A tryptophan in a short stretch of helix is the most distinctive residue at this site on the acyl carrier protein of an uncultured Ruegeria species. Around it lie valines, serines, aspartates and an arginine, and facing them is a designed nanobody. All structures and binding effects here are computed rather than measured, so they may be mistaken.

Target sequence: MQLSDPKQKDKHAFAATPINKRNEKRTMTETMTHPTAEEIALFMRHELARQLNVNQAEIDQDTPFVDLGMSSRDAVTLVGQLEDKFCVHIEASAAWDHPTIKDMSAHLLSLVNSR

Starting nanobody: QVQLVESGGGLVQAGGSLRLSCAASGNISSRSITGWYRQTPGSQRELVATIFINRDTNAGNTNYVDSVKGRFTISGDNAKNTVYLQMSSLKPEDTAVYYCNLYLFGSDPSDDGDYWGQGTQVTVSS

Predicted structure:
Amino acid sequence: MQLSDPKQKDKHAFAATPINKRNEKRTMTETMTHPTAEEIALFMRHELARQLNVNQAEIDQDTPFVDLGMSSRDAVTLVGQLEDKFCVHIEASAAWDHPTIKDMSAHLLSLVNSR
Amino acid sequence: QVQLVESGGGLVQAGGSLRLSCAASGNISSRSITGWYRQTPGSQRELVATIFINRDTNAGNTNYVDSVKGRFTISGDNAKNTVYLQMSSLKPEDTAVYYCNLYLFGSDPSDDGDYWGQGTQVTVSS
């Protein structure tokens, strides 16, 4: 059996990590299978603060991502982190369709509840 | 691979209009994000507007920063692989070099592309 990955069968959009595998796959981050919208929002705020190198207190749940200065690359990165953390598939356009932490948290909760 | 050509900049009086174009050449994937950014000397480049394009569904979702809402419109012409920024009611504070950014989704994230144009100057005189 190829140990490389349980999902080696196909490289869908979520074969997220081109690079792979091993060291990156051993992340220290626990997945969260039954989050509340608040827990999702806190995770996003933390990750956005880190990616954008800004203080978490400067990130409001109602501020559009574009007003935070988030680039297209930043948005793609955030979506991938959300998929990994919450074990869901998220469409590529999500950060544009749900353009605030509040909107994206509600969307993610609906995805988690329907898996 | 992919080259971007911005055009449409120039000098215009306050209250006037300009249309910027960002034409992409090369292999353009079915899903992409185009962003317009602007920069003044001594400041960081700031985002102005984005359009997410899905050529399979003809979707074109747009977003704008507050300072340009109601005055700027971003749109795409998929047949020409060109994205436009229509700027109306221009103000002197809109004076900047405007840059086009194109992010292309590949079949695998490692195949994504992130391309920038060289910029076009917009100068709004009072």

Numbering is sequential along each chain and follows no antibody scheme. Residues belong to the nanobody unless marked as the target's. Each variant is built on the best design so far, called the reference, and compared with it.

## Variant 1: A longer acid

Asp56 in CDR2 has no steady contact with the target. What does Asp56Glu do?

Prediction: The mutation is predicted to be strongly beneficial, and this variant becomes the reference. Glu56 makes no steady contact either, but the pose shifts and framework Asp66 gains a backbone hydrogen bond to target Asp67. The benefit may therefore be indirect.

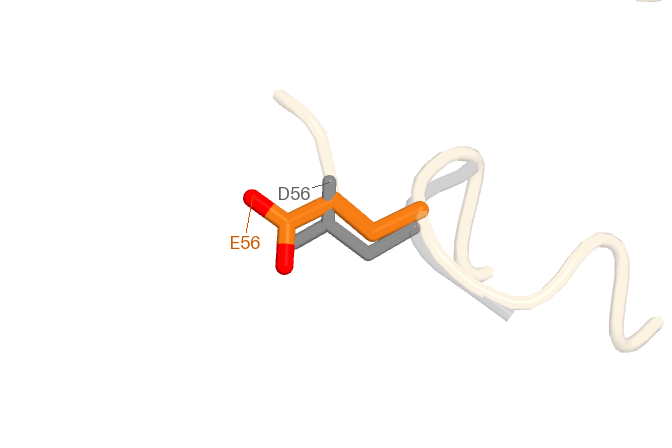
Asp56Glu, with the old binder laid onto the new pose, the old side chain gray and the new one orange; target residues, blue in close-ups, are too distant to appear. The close-ups each come from a single predicted structure, whose polar contacts are dashed; the description keeps to bonds found in a majority of the models.

## Variant 2: Charge in CDR2

Nearby Asn54 also lacks a steady partner. How does Asn54Asp fare?

Prediction: It is predicted to be deleterious and is dropped. The pose shifts while Asp54 remains unpartnered, so direct contacts do not explain the loss.

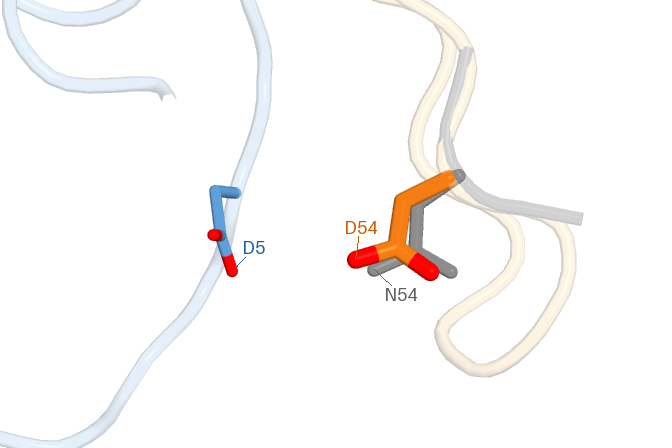
Asn54Asp near target Asp5, with the old binder laid onto the new pose.

## Variant 3: A proline in CDR3

Arg31 in CDR1 grazes target Ala92. In CDR3, Phe105 rests against target Val76 and Ala92, while Asp114 lies against target Arg73 in a salt bridge. What happens with Arg31Asn/Phe105Leu/Asp114Pro?

Prediction: The set is predicted to be strongly deleterious, and the reference stays. No reliable pose emerges. Proline removes the bridging charge and constrains the backbone, a plausible cause, though the other mutations may contribute.

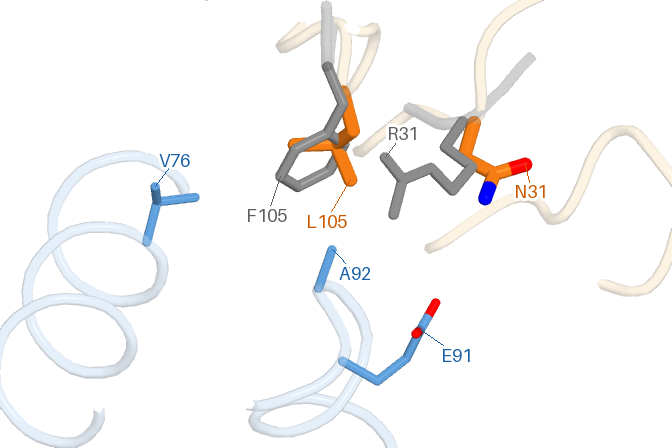
Phe105Leu and Arg31Asn laid onto the earlier pose, with target Val76, Glu91 and Ala92.

## Variant 4: A larger ring

Phe52 in CDR2 nestles against target Ala92, Ser93 and Trp96. Asn101 in CDR3 brushes target Ser72, and Asp114 pairs with target Arg73. What about Phe52Trp/Asn101Thr/Asp114Leu?

Prediction: A strongly deleterious effect is predicted. The nanobody cannot be placed with confidence. Tryptophan may crowd the space that phenylalanine fills, and leucine cannot form a salt bridge.

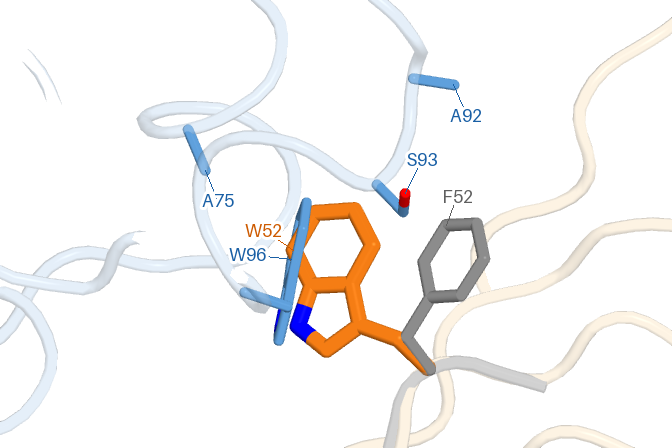
Phe52Trp laid onto the earlier pose, with target Ala75, Ala92, Ser93 and Trp96.

## Variant 5: Moving a charge

Ser30 in CDR1 and Asp108 in CDR3 have no steady contacts, whereas Phe105 touches target Val76 and Ala92. What comes of Ser30Asp/Phe105Leu/Asp108Asn?

Prediction: The combination is predicted to be neutral and is not kept. In a shifted pose, Leu105 holds target Val76 but loses target Ala92, and framework Asn61 gains contact with target Trp96. Asp30 and Asn108 find no partners. Gains and losses may cancel.

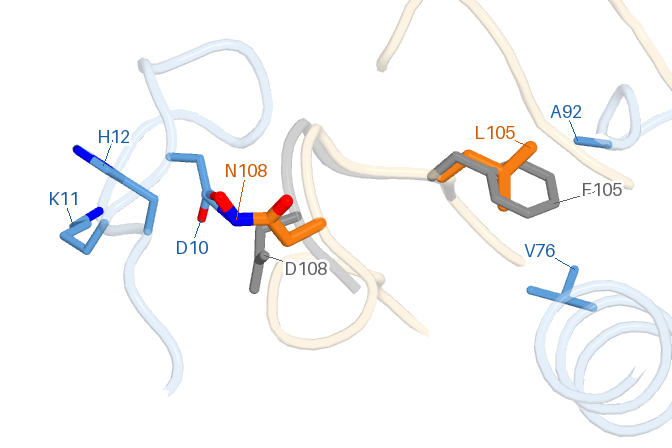
Phe105Leu and Asp108Asn with target Asp10, Lys11, His12, Val76 and Ala92, the old binder laid onto the new pose.

## Variant 6: Around the tryptophan

Ile33 in CDR1 leans on target Ser72 and Trp96. In CDR2, Thr50 hydrogen-bonds to that tryptophan and Phe52 lies against it. How does Ile33Glu/Thr50Ser/Phe52Trp compare?

Prediction: It is predicted to be strongly deleterious, with no dependable pose. Burying glutamate where a hydrophobic side chain sat is probably costly, but that effect cannot be separated from the other two.

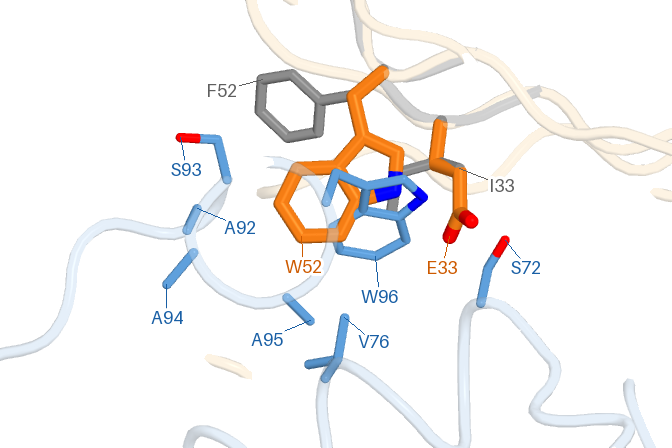
Phe52Trp and Ile33Glu laid onto the earlier pose, with target Ser72, Val76 and Ala92 through Trp96.

## Variant 7: Aromatics and leucines

Tyr103 in CDR3 lies across target Ser72, Arg73 and Val76. Phe52 meets the patch around target Trp96, and Asp114 bridges to target Arg73. What does Phe52Trp/Tyr103Leu/Asp114Leu do?

Prediction: Together they are predicted to be strongly deleterious, leaving the pose uncertain. Target Arg73 would lose both an aromatic neighbour and its countercharge, which may compound any crowding from Trp52.

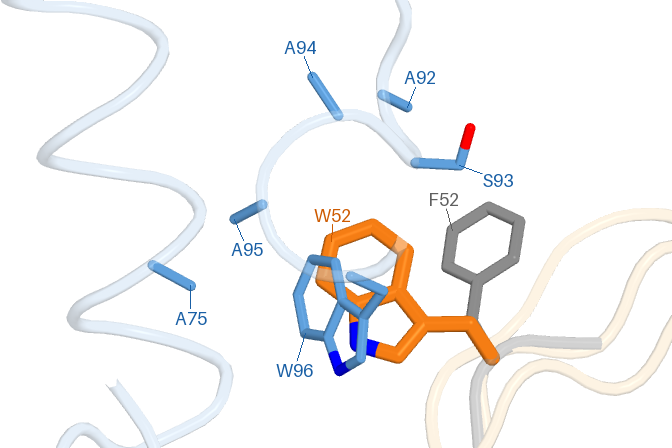
Phe52Trp laid onto the earlier pose, with target Ala75 and Ala92 through Trp96.

## Variant 8: Three charged positions

Arg31 skims target Ala92, Asp112 in CDR3 just reaches target Val76, and Asp114 pairs with target Arg73. What follows from Arg31Ser/Asp112Glu/Asp114Phe?

Prediction: The predicted effect is strongly deleterious, and no pose is trustworthy. Phenylalanine can stack on arginine but cannot balance its charge, so the missing salt bridge is a suspect.

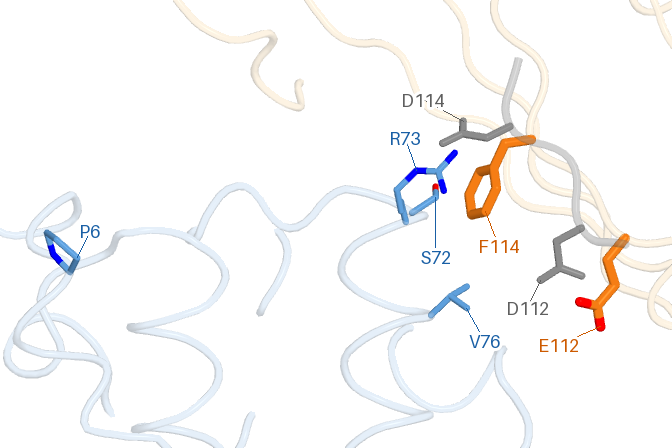
Asp114Phe and Asp112Glu with target Pro6, Ser72, Arg73 and Val76.

## Variant 9: Acid to amide

Asp108 has no lasting contact with the target. What does Asp108Asn do alone?

Prediction: By itself, it is predicted to be deleterious. The pose shifts, but Asn108 also lacks a partner, leaving the cause unclear.

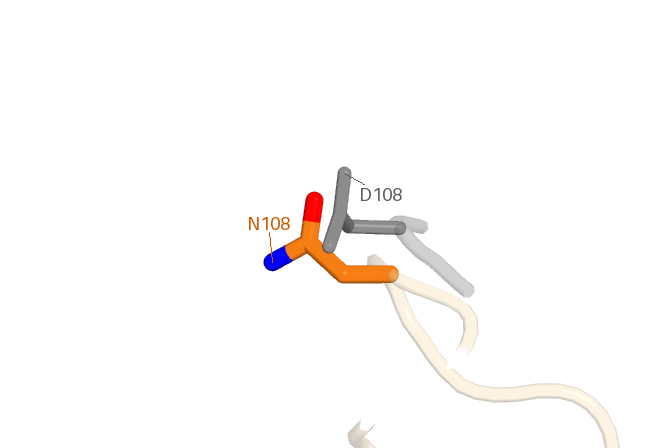
Asp108Asn, with no target residue close enough to draw.

## Variant 10: Charge in CDR3

Ser107 is another CDR3 residue without a steady contact. Does Ser107Asp matter?

Prediction: This single mutation is predicted to be strongly deleterious. The complex has no convincing pose, and no direct contact explains why. The added acid might disturb a loop already rich in aspartates.

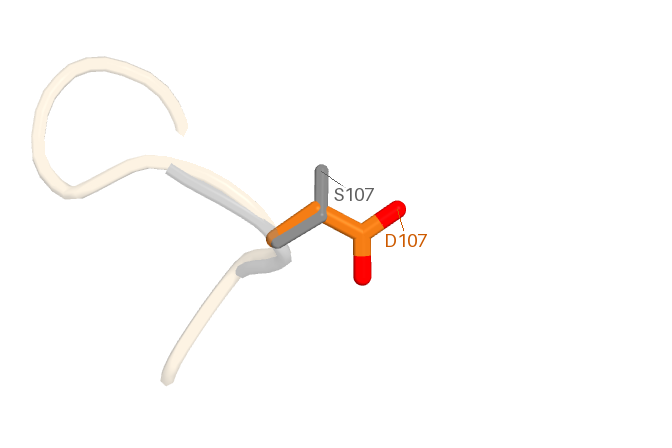
Ser107Asp, with no target residue within drawing range.

## Variant 11: Neighbours in CDR1

Arg31 lightly touches target Ala92, while Ser30 and Asp108 lack steady partners. How does Ser30Asp/Arg31Leu/Asp108Asn fare?

Prediction: The trio is predicted to be strongly beneficial and joins Glu56 in the new reference. Leu31 still only grazes target Ala92, and Asp30 and Asn108 remain unpartnered, but Thr50 now nestles against target Trp96 as well as hydrogen-bonding to it. A less positive CDR1 may suit the area near target Glu91, though neither CDR1 mutation is tested alone.

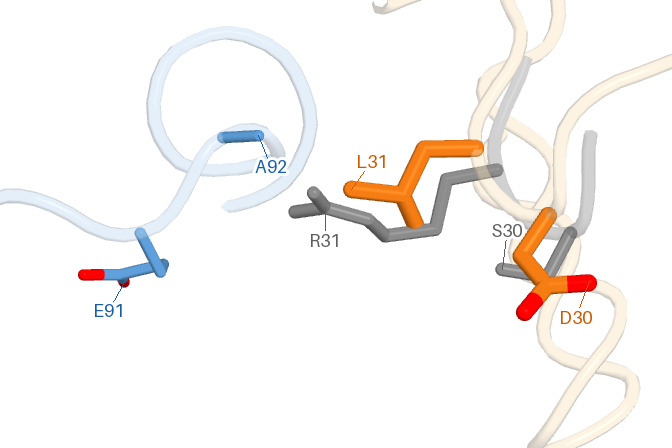
Arg31Leu and Ser30Asp with target Glu91 and Ala92.

## Variant 12: Three in a row

Thr50 and Phe52 both press against target Trp96, which Ile51 in CDR2 only brushes. What happens with Thr50Asp/Ile51Ala/Phe52Arg?

Prediction: This variant is predicted to be strongly deleterious and yields no reliable pose. Charged side chains probably suit this largely nonpolar patch poorly, and trimming Ile51 may loosen the nanobody's own core.

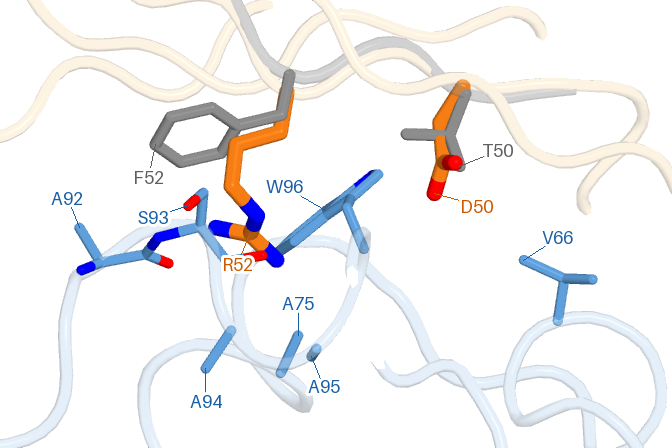
Phe52Arg and Thr50Asp laid onto the earlier pose, with target Val66, Ala75 and Ala92 through Trp96.

## Variant 13: Acid to hydroxyl

Asp114 sits against target Arg73 and pairs with its charge. What does Asp114Thr do?

Prediction: The swap is predicted to be strongly deleterious. Thr114 has no steady contact, Tyr103 leaves target Ser72, and framework Asn63 trades its hydrogen bond to the backbone of target Trp96 for packing against that residue. Framework Tyr37 gains a hydrogen bond to the backbone of target Ser72, apparently without compensating. As a lone mutation, this is the clearest sign that the salt bridge matters.

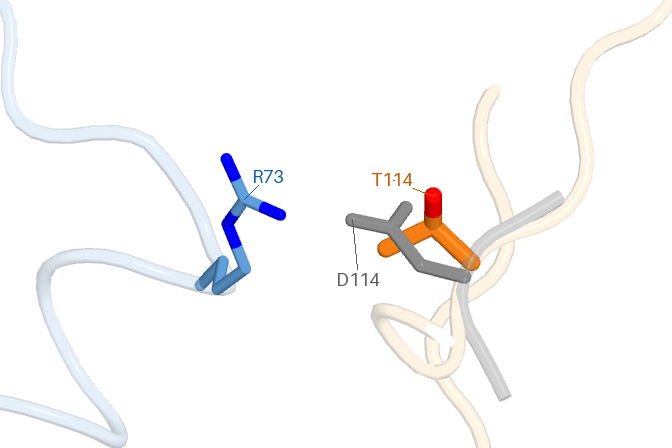
Asp114Thr with target Arg73.

## Variant 14: Resizing the aromatics

Phe52 contacts target Ala92, Ser93 and Trp96. Tyr103 covers target Ser72, Arg73 and Val76, the last of which Asp112 grazes. What about Phe52Leu/Tyr103Trp/Asp112Glu?

Prediction: A strongly deleterious result is predicted, with the pose unresolved. Leucine may underfill one space while tryptophan overfills the other, and Glu112 may also contribute.

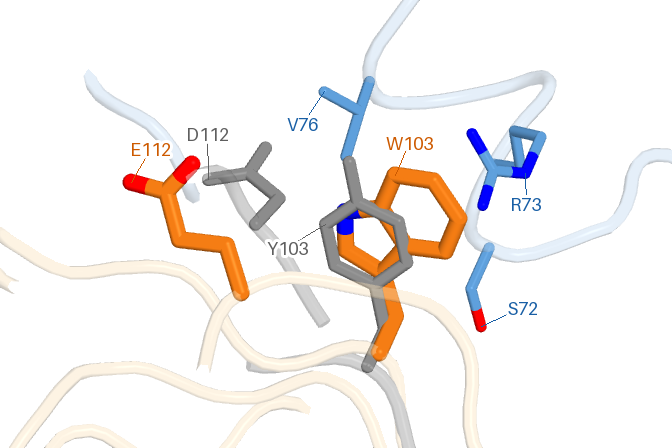
Tyr103Trp and Asp112Glu laid onto the earlier pose, with target Ser72, Arg73 and Val76.

## Variant 15: Redistributing bulk

Ile33, Thr50 and Phe52 all lie against target Trp96. What comes of Ile33Ala/Thr50Trp/Phe52Thr?

Prediction: The rearrangement is predicted to be strongly deleterious, and the nanobody has no clear placement. Shrinking positions 33 and 52 likely removes hydrophobic contact, while Trp50 lacks threonine's hydroxyl and may be too big.

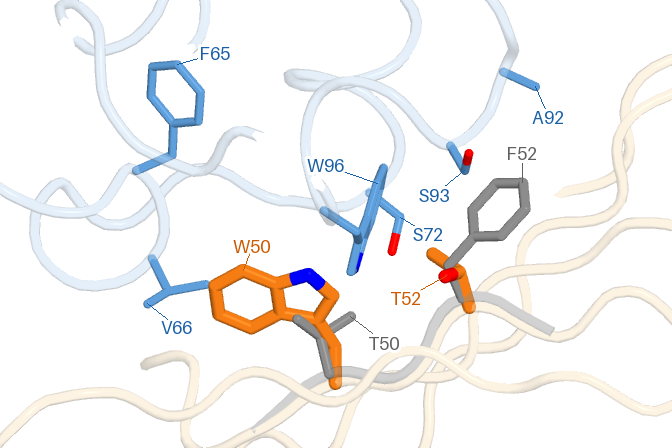
Phe52Thr and Thr50Trp laid onto the earlier pose, with target Phe65, Val66, Ser72, Ala92, Ser93 and Trp96.

## Variant 16: Two phenylalanines and an acid

Ile51 skims target Trp96, Asn101 skims target Ser72, and Tyr103 rests on target Ser72, Arg73 and Val76. How does Ile51Phe/Asn101Asp/Tyr103Phe compare?

Prediction: It is predicted to be strongly deleterious. Without a dependable pose, the extra bulk at 51, the new charge at 101 and the missing hydroxyl at 103 all remain possible causes.

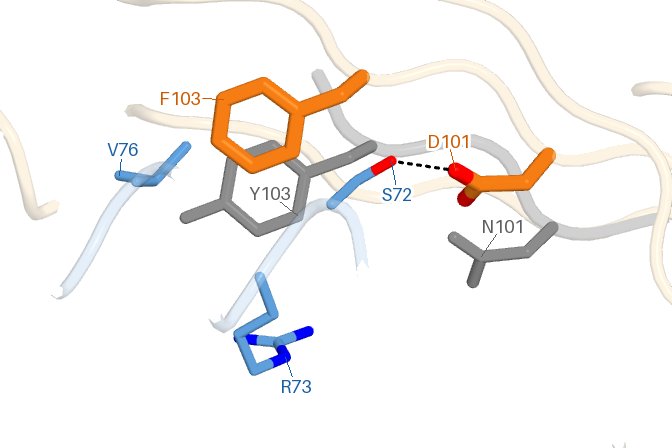
Tyr103Phe and Asn101Asp with target Ser72, Arg73 and Val76.

## Variant 17: Revisiting CDR1 and CDR2

Leu31 just reaches target Ala92, while Asp30 and Glu56 have no steady contacts. What does Asp30Ser/Leu31Lys/Glu56Asp do?

Prediction: These mutations are predicted to be strongly deleterious. Lys31 still grazes target Ala92 and the others stay unpartnered, so contacts offer no explanation. The loss is consistent with undoing earlier gains, since Asp56 returns and CDR1 regains positive charge.

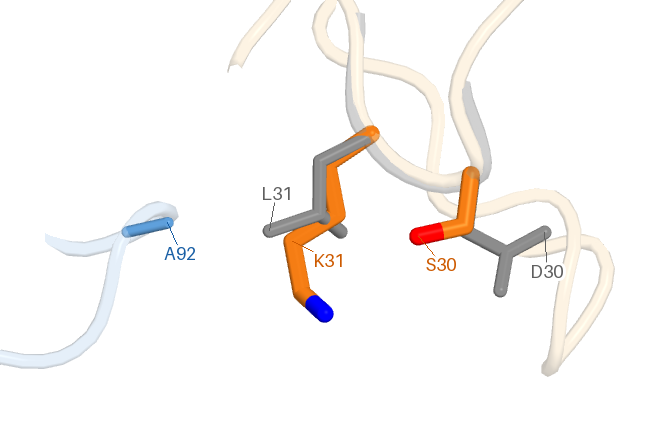
Leu31Lys and Asp30Ser with target Ala92.

## Variant 18: Two acids and a leucine

Asn54 has no steady partner, Phe105 leans on target Val76 and Ala92, and Asp114 bridges to target Arg73. What happens with Asn54Asp/Phe105Leu/Asp114Glu?

Prediction: The combination is predicted to be beneficial and becomes the reference. Glu114 keeps the salt bridge, though it no longer packs against the arginine. Leu105 only brushes target Ala92, and Asp54 remains unpartnered. Glutamate's reach may improve the charge pairing, but no variant isolates it. Asn54Asp alone is predicted to be deleterious in variant 2, so its cost may be outweighed here or depend on context.

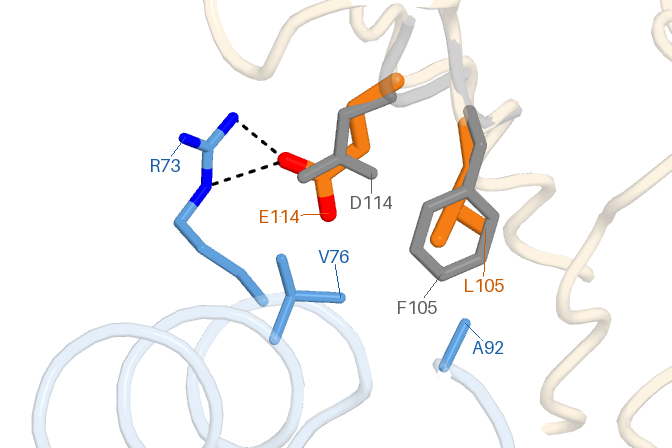
Phe105Leu and Asp114Glu with target Arg73, Val76 and Ala92.

## What this target wants

Variant 18 is the best design overall, with a large predicted improvement over the start. It carries Ser30Asp/Arg31Leu/Asn54Asp/Asp56Glu/Phe105Leu/Asp108Asn/Asp114Glu.

Final nanobody: QVQLVESGGGLVQAGGSLRLSCAASGNISDLSITGWYRQTPGSQRELVATIFIDRETNAGNTNYVDSVKGRFTISGDNAKNTVYLQMSSLKPEDTAVYYCNLYLLGSNPSDDGEYWGQGTQVTVSS

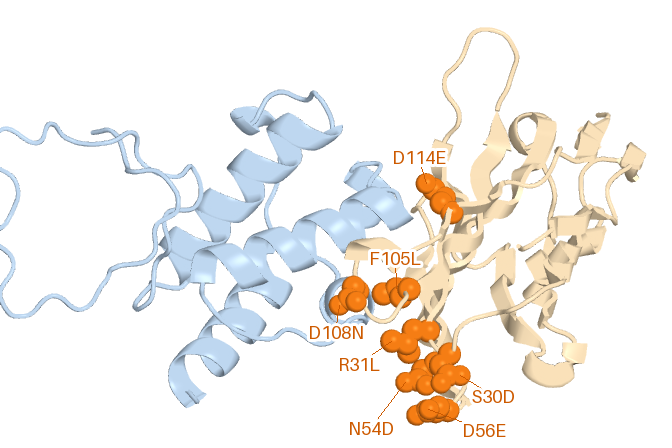
The whole final complex, with the target pale blue, the nanobody pale orange and side chains that differ from the start as orange spheres.

The predictions favor a snug, uncharged setting for target Trp96: hydrophobic Ile33, small hydrogen-bonding Thr50 and aromatic Phe52. The framework extends this surface. Asn61 hydrogen-bonds to target Asp97 and Asn63 to the backbone of target Trp96, while Leu47, Asn63 and Val65 gather around target Val66. Asp66 adds its backbone hydrogen bond to target Asp67.

At target Arg73, they favor the aromatic ring of Tyr103 and an acid at position 114, either aspartate or glutamate. Position 105 appears more tolerant, accepting phenylalanine or leucine. At the margins, they favor Glu56 and, as part of a combination, Asp30 with Leu31.

The predictions argue against removing the acid at 114, and against adding charge or changing bulk around target Trp96 or replacing Tyr103, although those last lessons rest on grouped mutations. They also disfavor aspartate at 107, a reminder that a residue with no steady target contact is not necessarily free to change.